# Changing a nanobody against ribosome-binding factor A

The surface that the nanobody covered on ribosome-binding factor A, from Spirochaetales, consisted of two loops and an adjoining helix, with charged and hydrophobic side chains lying close together. All structures and binding effects described here were computed, and none was measured.

Target sequence: MGEIRLKKVKSLLREEISSMISKKELKDPRIDPLSRISDISLSKDLKYAVVYISFFGAQAICDLTVEALNHSAGFIQGTLGRRLHLRAIPRLTFKSDRSIERGFEMNELLKGL

Starting nanobody: QVQLVESGGGLVQAGGSLRLSCAASGSISRIFYIGWYRQAPGKERELVAAIFIKSGTTYYADSVKGRFTISRDNAKNTVYLQMNSLKPEDTAVYYCAAKLKGRASEYWGQGTQVTVSS

Predicted complex (target, then binder):
């Protein structure tokens, strides 16, 4: 029930954010258009999303791309609001894809909400 | 295609300095970043420093912060790694690599040996 809606919202976010990256709609030169969304963790109330990023290159450099994406998070959220017909767009946080660390970071984020 | 040629490696005593050069040629306008990696015998290759070509933003591994400085000379299409206060644990083969925007692969140099004697 809520799981189906969460999956649908994740899919819409993944598709649109991936499009913004690949089409170079984000101006920060630290963002590689081949950056990929590996996962999205979405809160049950749809207020918060963690978007995990990977790309072909050094992991430490992915962290700098992630910093640039977080600097643009407000612009990305606003653009999603104009393009997606959702009641509310979650607040976005971008993180490097570190599989072991990802589970821990989502737990800490949710606890702080 | 990008070709990278490293130079500047050698033998140096602990506390000494070396400057490595990475000269790039070919499709250099598409370079996203250039990184210096090192690999000591029996260890995994690690990124020690990198520079984003367009923004000039730099990265340093914790083990080299304050001792190594990466810089570039756009007129010569060359990236430098100034290595100061060298330690025996800095001994490794150093490689430069270029990551192109929108490409999966990196282009690598052949490597240059750095040996730091105690």
């Amino acid at each position: 029930m809520g799981e189906i809606r969460l999956k649908k919202v994740k899919s819409l976010l993944r598709e649109e954010i991936s499009s913004m990256i690949s089409k170079k709609e984000l101006k920060d030169p630290r963002i590689d258009p081949l950056s990929r969304i590996s996962d999205i963790s979405l809160s049950k109330d749809l207020k918060y999303a963690v978007v995990y990023i990977s790309f072909f290159g050094a992991q430490a450099i992915c962290d700098l791309t992630v910093e640039a994406l977080n600097h643009s998070a407000g612009f990305i959220q606003g653009t999603l609001g104009r393009r997606l017909h959702l009641r509310a767009i979650p607040r976005l946080t971008f993180k490097s894809d570190r599989s072991i660390e990802r589970g821990f970071e989502m737990n800490e984020l949710l606890k702080g909400l | 295609q990008v070709q990278l040629v490293e130079s500047g490696g050698g033998l140096v005593q602990a506390g000494g300095s070396l400057r490595l050069s990475c000269a790039a040629s070919g499709s250099i306008s598409r370079i996203f970043y250039i990184g210096w990696y090192r690999q000591a015998p029996g260890k995994e290759r690690e990124l020690v420093a990198a520079i984003f070509i367009k923004s000039g933003t730099t990265y340093y591994a914790d083990s080299v912060k304050g001792r190594f400085t990466i810089s570039r000379d756009n007129a010569k299409n060359t990236v430098y790694l100034q290595m100061n206060s060298l330690k025996p644990e800095d001994t490794a083969v150093y490689y430069c690599a270029a990551k192109l925007k929108g490409r999966a692969s990196e282009y690598w140099g052949q490597g240059t040996q750095v040996t730091v004697s105690s």

Residues are numbered sequentially along each chain, without an antibody numbering scheme. Each candidate was made from the best design so far, the incumbent, and compared with it. Every change was in the binder.

## 1. K101R

With K101R in CDR3, predicted affinity stayed about level. The lysine had only grazed target D32, and the arginine lay near target K24, another positive charge. The longer side chain found no evident partner in this model, and the starting design remained the incumbent.

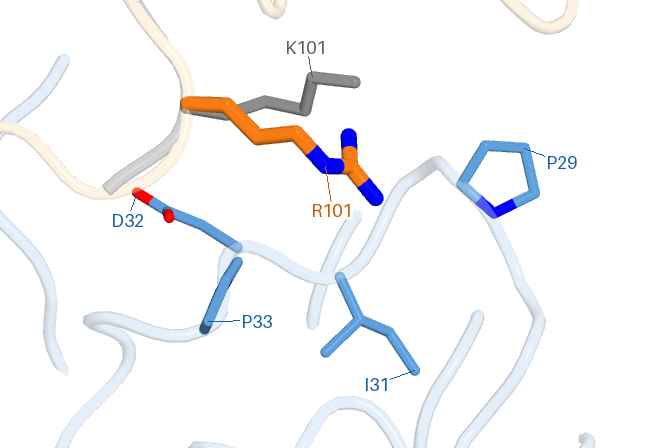
K101R near target P29, I31, D32 and P33, with the old binder laid onto the new pose, the old side chain gray, the new one orange and target residues blue. Each close-up shows one of several predicted models, with close polar atoms joined by dashes; a bond that most other predictions lack is treated as absent in the text.

## 2. L100E and A104D

The CDR3 pair L100E and A104D came out far behind in the prediction and was discarded. Binder L100 had made no consistent contact, while A104 had rested against target F56. The candidate could not be placed reliably on the target. A carboxylate may have been costly beside an aromatic ring, but the effects of the two acidic residues could not be separated.

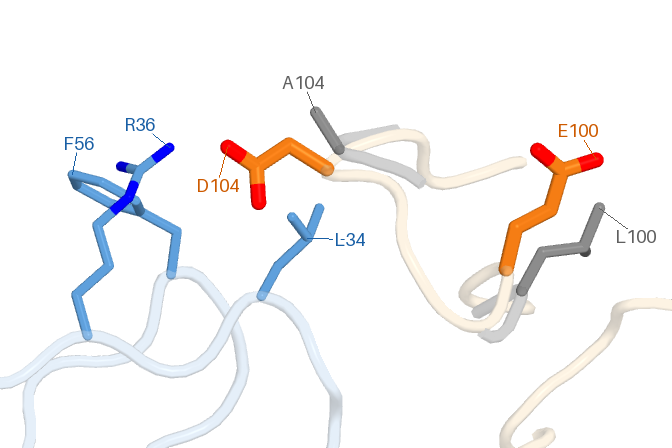
L100E and A104D with target L34, R36 and F56.

## 3. F32I and Y33R

Predicted affinity fell sharply with F32I and Y33R in CDR1. Binder F32 had lain against target R30, I31 and D32. Binder Y33 had packed against target F55 and I61 and hydrogen-bonded to the backbone of A58. No dependable binding mode emerged, plausibly because both rings were removed at once, and neither change was kept.

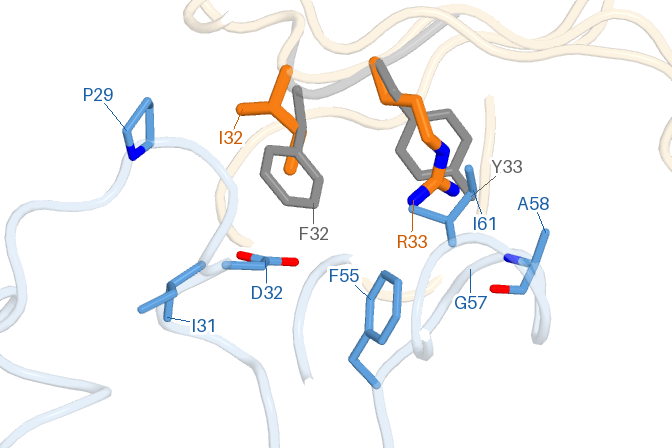
F32I and Y33R, laid onto the earlier design's pose, with target I31, D32, F55, A58 and I61.

## 4. S55A

The CDR2 change S55A was superior by the score. Serine had only brushed target P29 and R30, whereas alanine settled against P29, and binder K54 lost its packing there. A methyl group probably suited the nonpolar proline ring better than a hydroxyl did. This candidate became the incumbent.

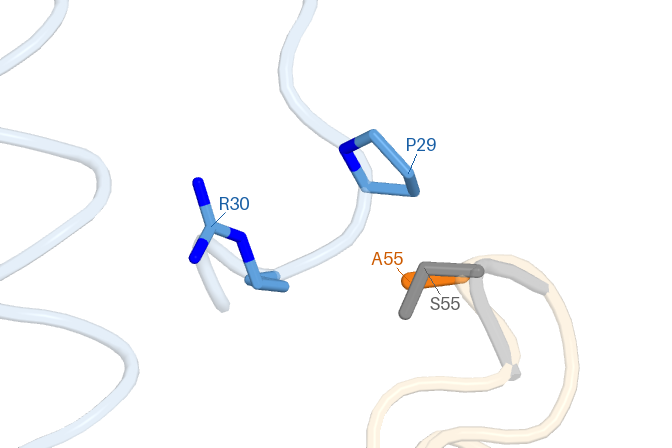
S55A beside target P29 and R30, with the old binder laid onto the new pose.

## 5. F32L and I34T

Together, F32L and I34T in CDR1 left the prediction essentially unchanged. Leucine preserved the phenylalanine's contacts with target R30, D32 and F55, though not with I31. Binder position 34 had no steady contact before or after. An aromatic ring at binder position 32 thus appeared dispensable in this pairing, but the incumbent stood.

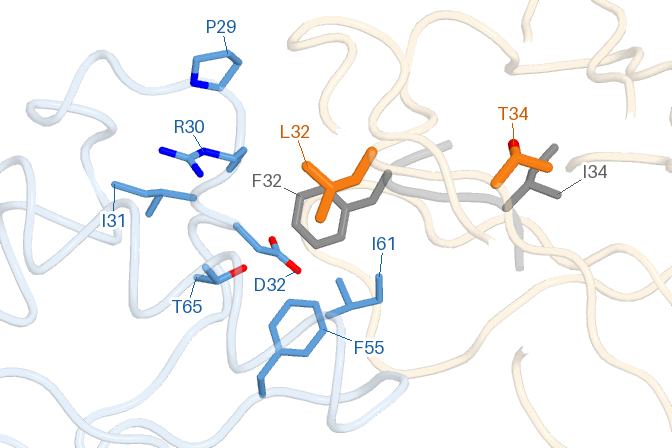
F32L and I34T with target R30, I31, D32 and F55.

## 6. F52I

Predicted affinity rose with F52I in CDR2. Isoleucine touched the same target residues as phenylalanine had: R30, I61 and L64. Elsewhere, binder F32 gained packing against target I61, and binder K54 returned to target P29. The smaller, branched side chain may have let its neighbours sit closer while still covering the hydrophobic helix surface. F52I joined S55A in the incumbent.

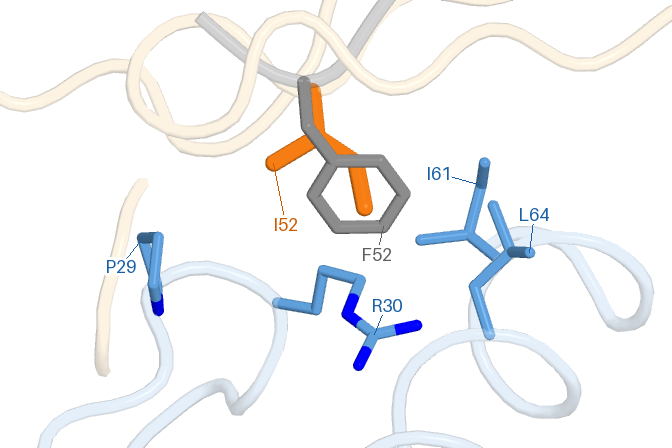
F52I with target P29, R30, I61 and L64.

## 7. F32Y

F32Y in CDR1 proved far inferior by the score. The tyrosine formed hydrogen bonds to target T65 and the backbone of R30 and still packed against R30, D32 and I61, but no longer I31. Other contacts also disappeared: binder I52 with target I61, binder K99 with target F56, and the backbone hydrogen bond from binder G102 to target D32.

Accommodating the hydroxyl apparently shifted the interface, so that the new hydrogen bonds cost more than they returned. Phenylalanine was retained.

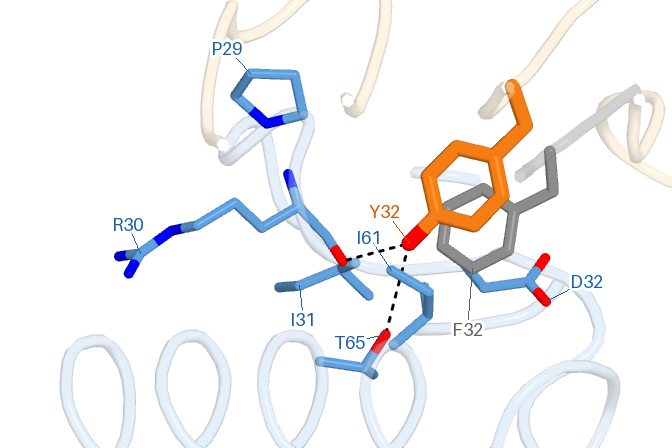
F32Y with target R30, I31, D32, I61 and T65.

## 8. Y33W

Y33W in CDR1 sent predicted affinity steeply down. The tyrosine had hydrogen-bonded to the backbone of target A58 and packed against A58 and I61. With tryptophan, the binder's placement became uncertain. The indole is bulkier and lacks the phenolic hydroxyl, and either difference could have spoiled the fit. The incumbent was unchanged.

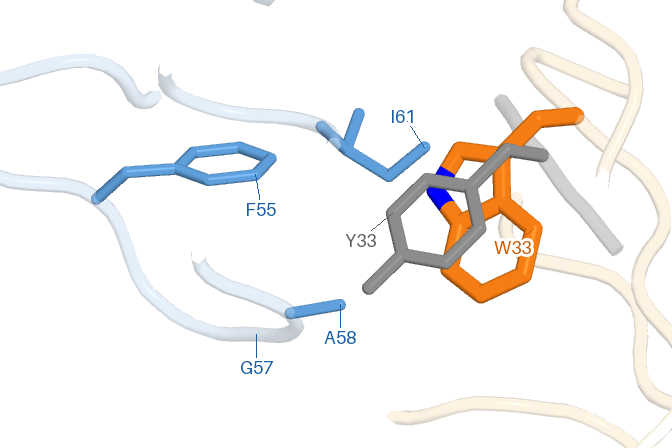
Y33W with target F55, G57, A58 and I61.

## 9. L100I and K101R

The candidate carrying L100I and K101R in CDR3 came out ahead in the prediction. Binder position 100 only skimmed target D32 with either side chain. At position 101, a glancing lysine contact with D32 gave way to arginine packing against target P33, while binder K54 lost its packing on target P29.

The proline contact may have helped. However, K101R alone had been neutral in the starting design, so neither change could be given sole credit. Both entered the incumbent.

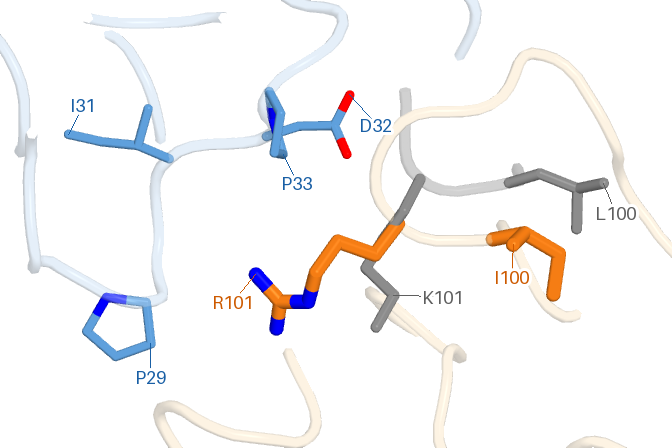
L100I and K101R with target P29, I31, D32 and P33.

## 10. I100L and G102T

Combining I100L and G102T in CDR3 produced about a tie by the score. Both new side chains lightly touched target L34. The backbone hydrogen bond from binder G102 to target D32 was lost, as was the packing of binder F32 against target I61. The contacts did not explain why these losses cost so little. The incumbent stayed.

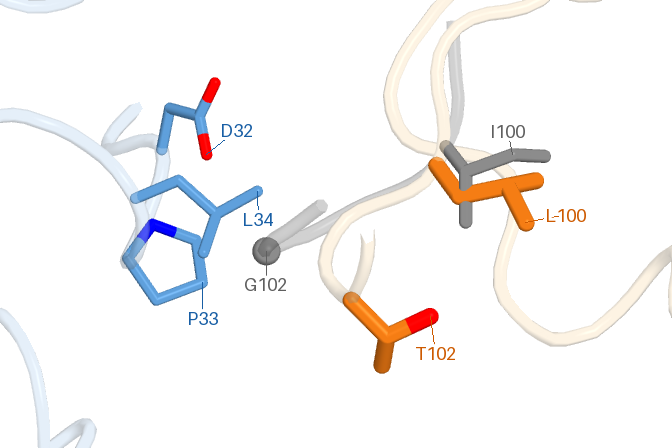
I100L and G102T with target D32, P33 and L34.

## 11. G102T

On its own, G102T came out behind in the prediction and was dropped. Threonine again traded the backbone hydrogen bond with target D32 for a faint touch on L34. Binder Y33 gained packing against target F55 and A58, but binder K99 lost its hydrogen bond to the backbone of target F56. Glycine may have allowed a loop shape that threonine strained, although the preceding tie suggested that the cost depended on the neighbouring residues.

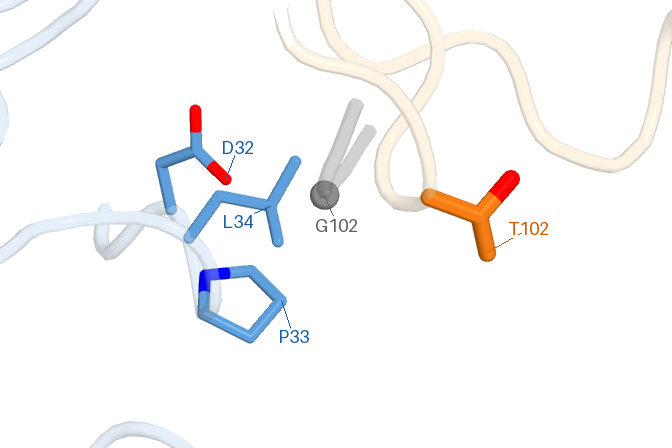
G102T with target D32, P33 and L34.

## 12. S105G

Predicted affinity fell with S105G in CDR3. The serine had no regular target contact, and glycine scarcely reached target F56. Binder K99 gained packing against target F55 and G57 but gave up its hydrogen bond to the F56 backbone. Serine may therefore have acted indirectly, by steadying the loop, and it was kept.

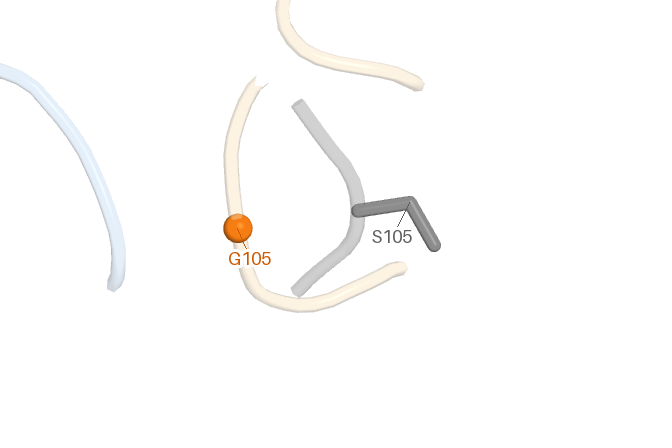
S105G, with no target residue close enough to be drawn.

## 13. A104P

A104P in CDR3 was neither superior nor inferior by the score. Proline maintained the alanine's packing against target F56 and also reached L34. The site seemed to accept either compact, nonpolar residue, but the extra contact brought no clear predicted gain, and alanine remained.

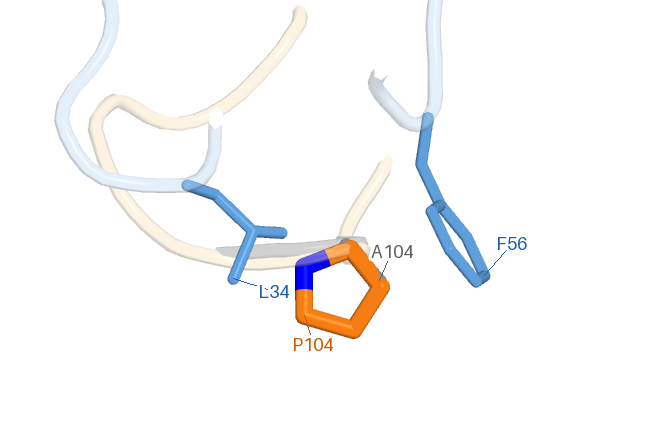
A104P with target L34 and F56.

## 14. Y33W

Y33W, now made in the incumbent carrying I100 and R101, finished far behind in the prediction. Tyrosine had supplied a hydrogen bond to the backbone of target A58 and packing against I61, and tryptophan again yielded no trustworthy pose. The repeat suggested that the difficulty lay at this CDR1 site, with either version of CDR3. Tyrosine stayed.

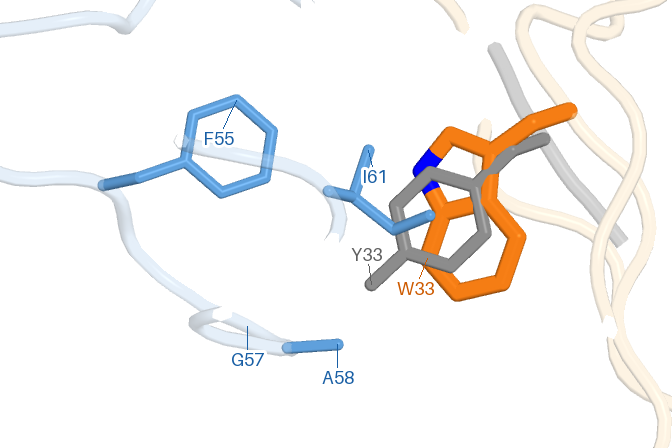
Y33W with target F55, G57, A58 and I61.

## 15. G102T and A104P

The CDR3 combination of G102T and A104P was inferior by the score and was set aside. Proline packed against target F56, as alanine had, while threonine lost the backbone hydrogen bond to target D32 and barely met L34. Binder K99 gained packing against target F55 but lost its bond to the F56 backbone. Since A104P alone had been neutral and G102T alone unfavorable, threonine was the likelier cause.

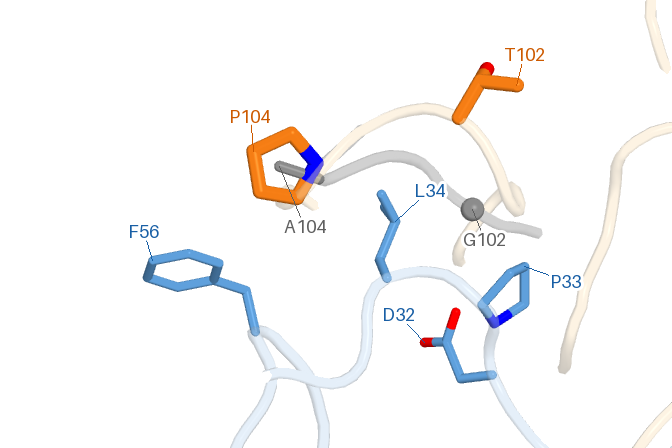
G102T and A104P with target D32, P33, L34 and F56.

## 16. R101W and G102R

With R101W and G102R in CDR3, predicted affinity fell a long way. Tryptophan kept the contact with target P33 and added one with K24. The new arginine replaced the backbone hydrogen bond to target D32 with a bond to the backbone of target S22, and lay close to the positive K24. Binder T57 also lost its packing against target R30. Repulsion and loop distortion were both plausible causes, and neither change was isolated or kept.

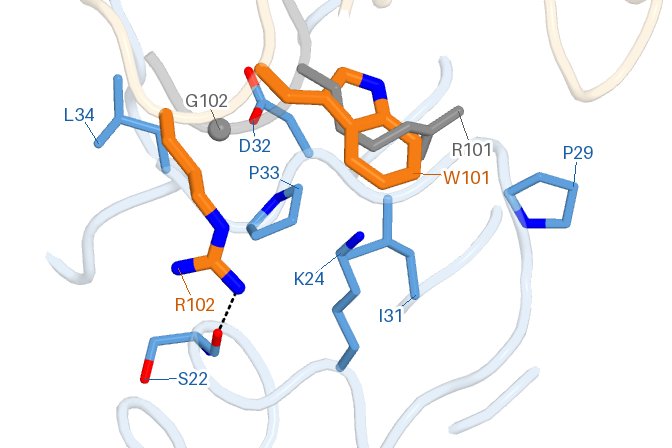
R101W and G102R with target S22, K24, D32 and P33.

## 17. K54R

K54R in CDR2 came out about even in the prediction. Lysine and arginine each made only marginal contact with target P29, so exchanging one positive side chain for another probably altered little at this edge of the interface. The incumbent held.

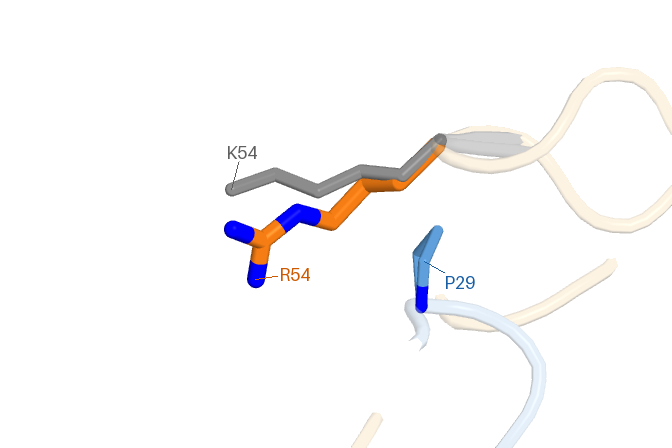
K54R beside target P29.

## The final design

The best design was candidate 9, which carried F52I, S55A, L100I and K101R. Its predicted affinity was far higher than that of the starting nanobody, and its interface was modelled with confidence.

Final nanobody: QVQLVESGGGLVQAGGSLRLSCAASGSISRIFYIGWYRQAPGKERELVAAIIIKAGTTYYADSVKGRFTISRDNAKNTVYLQMNSLKPEDTAVYYCAAKIRGRASEYWGQGTQVTVSS

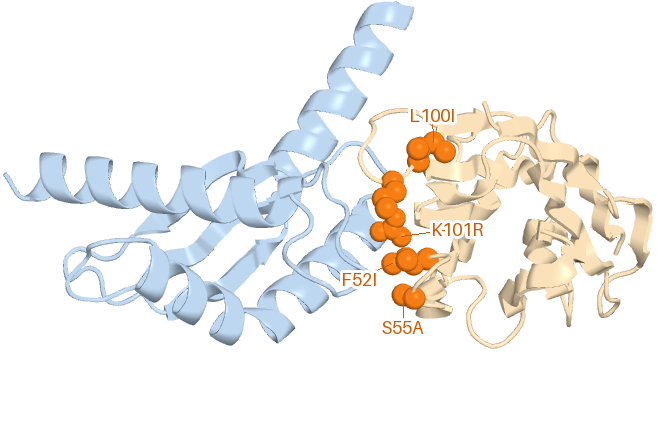
The whole final complex, with the target pale blue, the binder pale orange and the side chains that differ from the start shown as orange spheres.

## What the predictions favored

The predictions favored hydrophobic packing where the target's R30 loop met I61 on the helix. Binder F32 and I52 both touched these residues, with I52 also reaching target L64. Isoleucine was preferred to phenylalanine at binder position 52. At binder position 32, leucine was tolerated alongside I34T, but tyrosine was heavily penalized. Binder position 33 favored tyrosine, which packed against target I61 and bonded to the A58 backbone, over the larger tryptophan.

Around this core, binder position 55 favored a small nonpolar side chain against target P29. Binder T57 covered target R30 and L64, and binder Y59 covered target A60, although neither was varied.

In CDR3, the predictions favored I100 and R101 as a pair, with the arginine against target P33, and alanine or proline at position 104 against target F56. They also generally favored keeping binder G102, with its backbone bond to target D32, and S105, which may have helped binder K99 bond to the target's F56 backbone. The combinations to avoid were acidic residues at binder positions 100 and 104, isoleucine and arginine at 32 and 33, and bulky residues at 101 and 102 that brought a positive charge near target K24.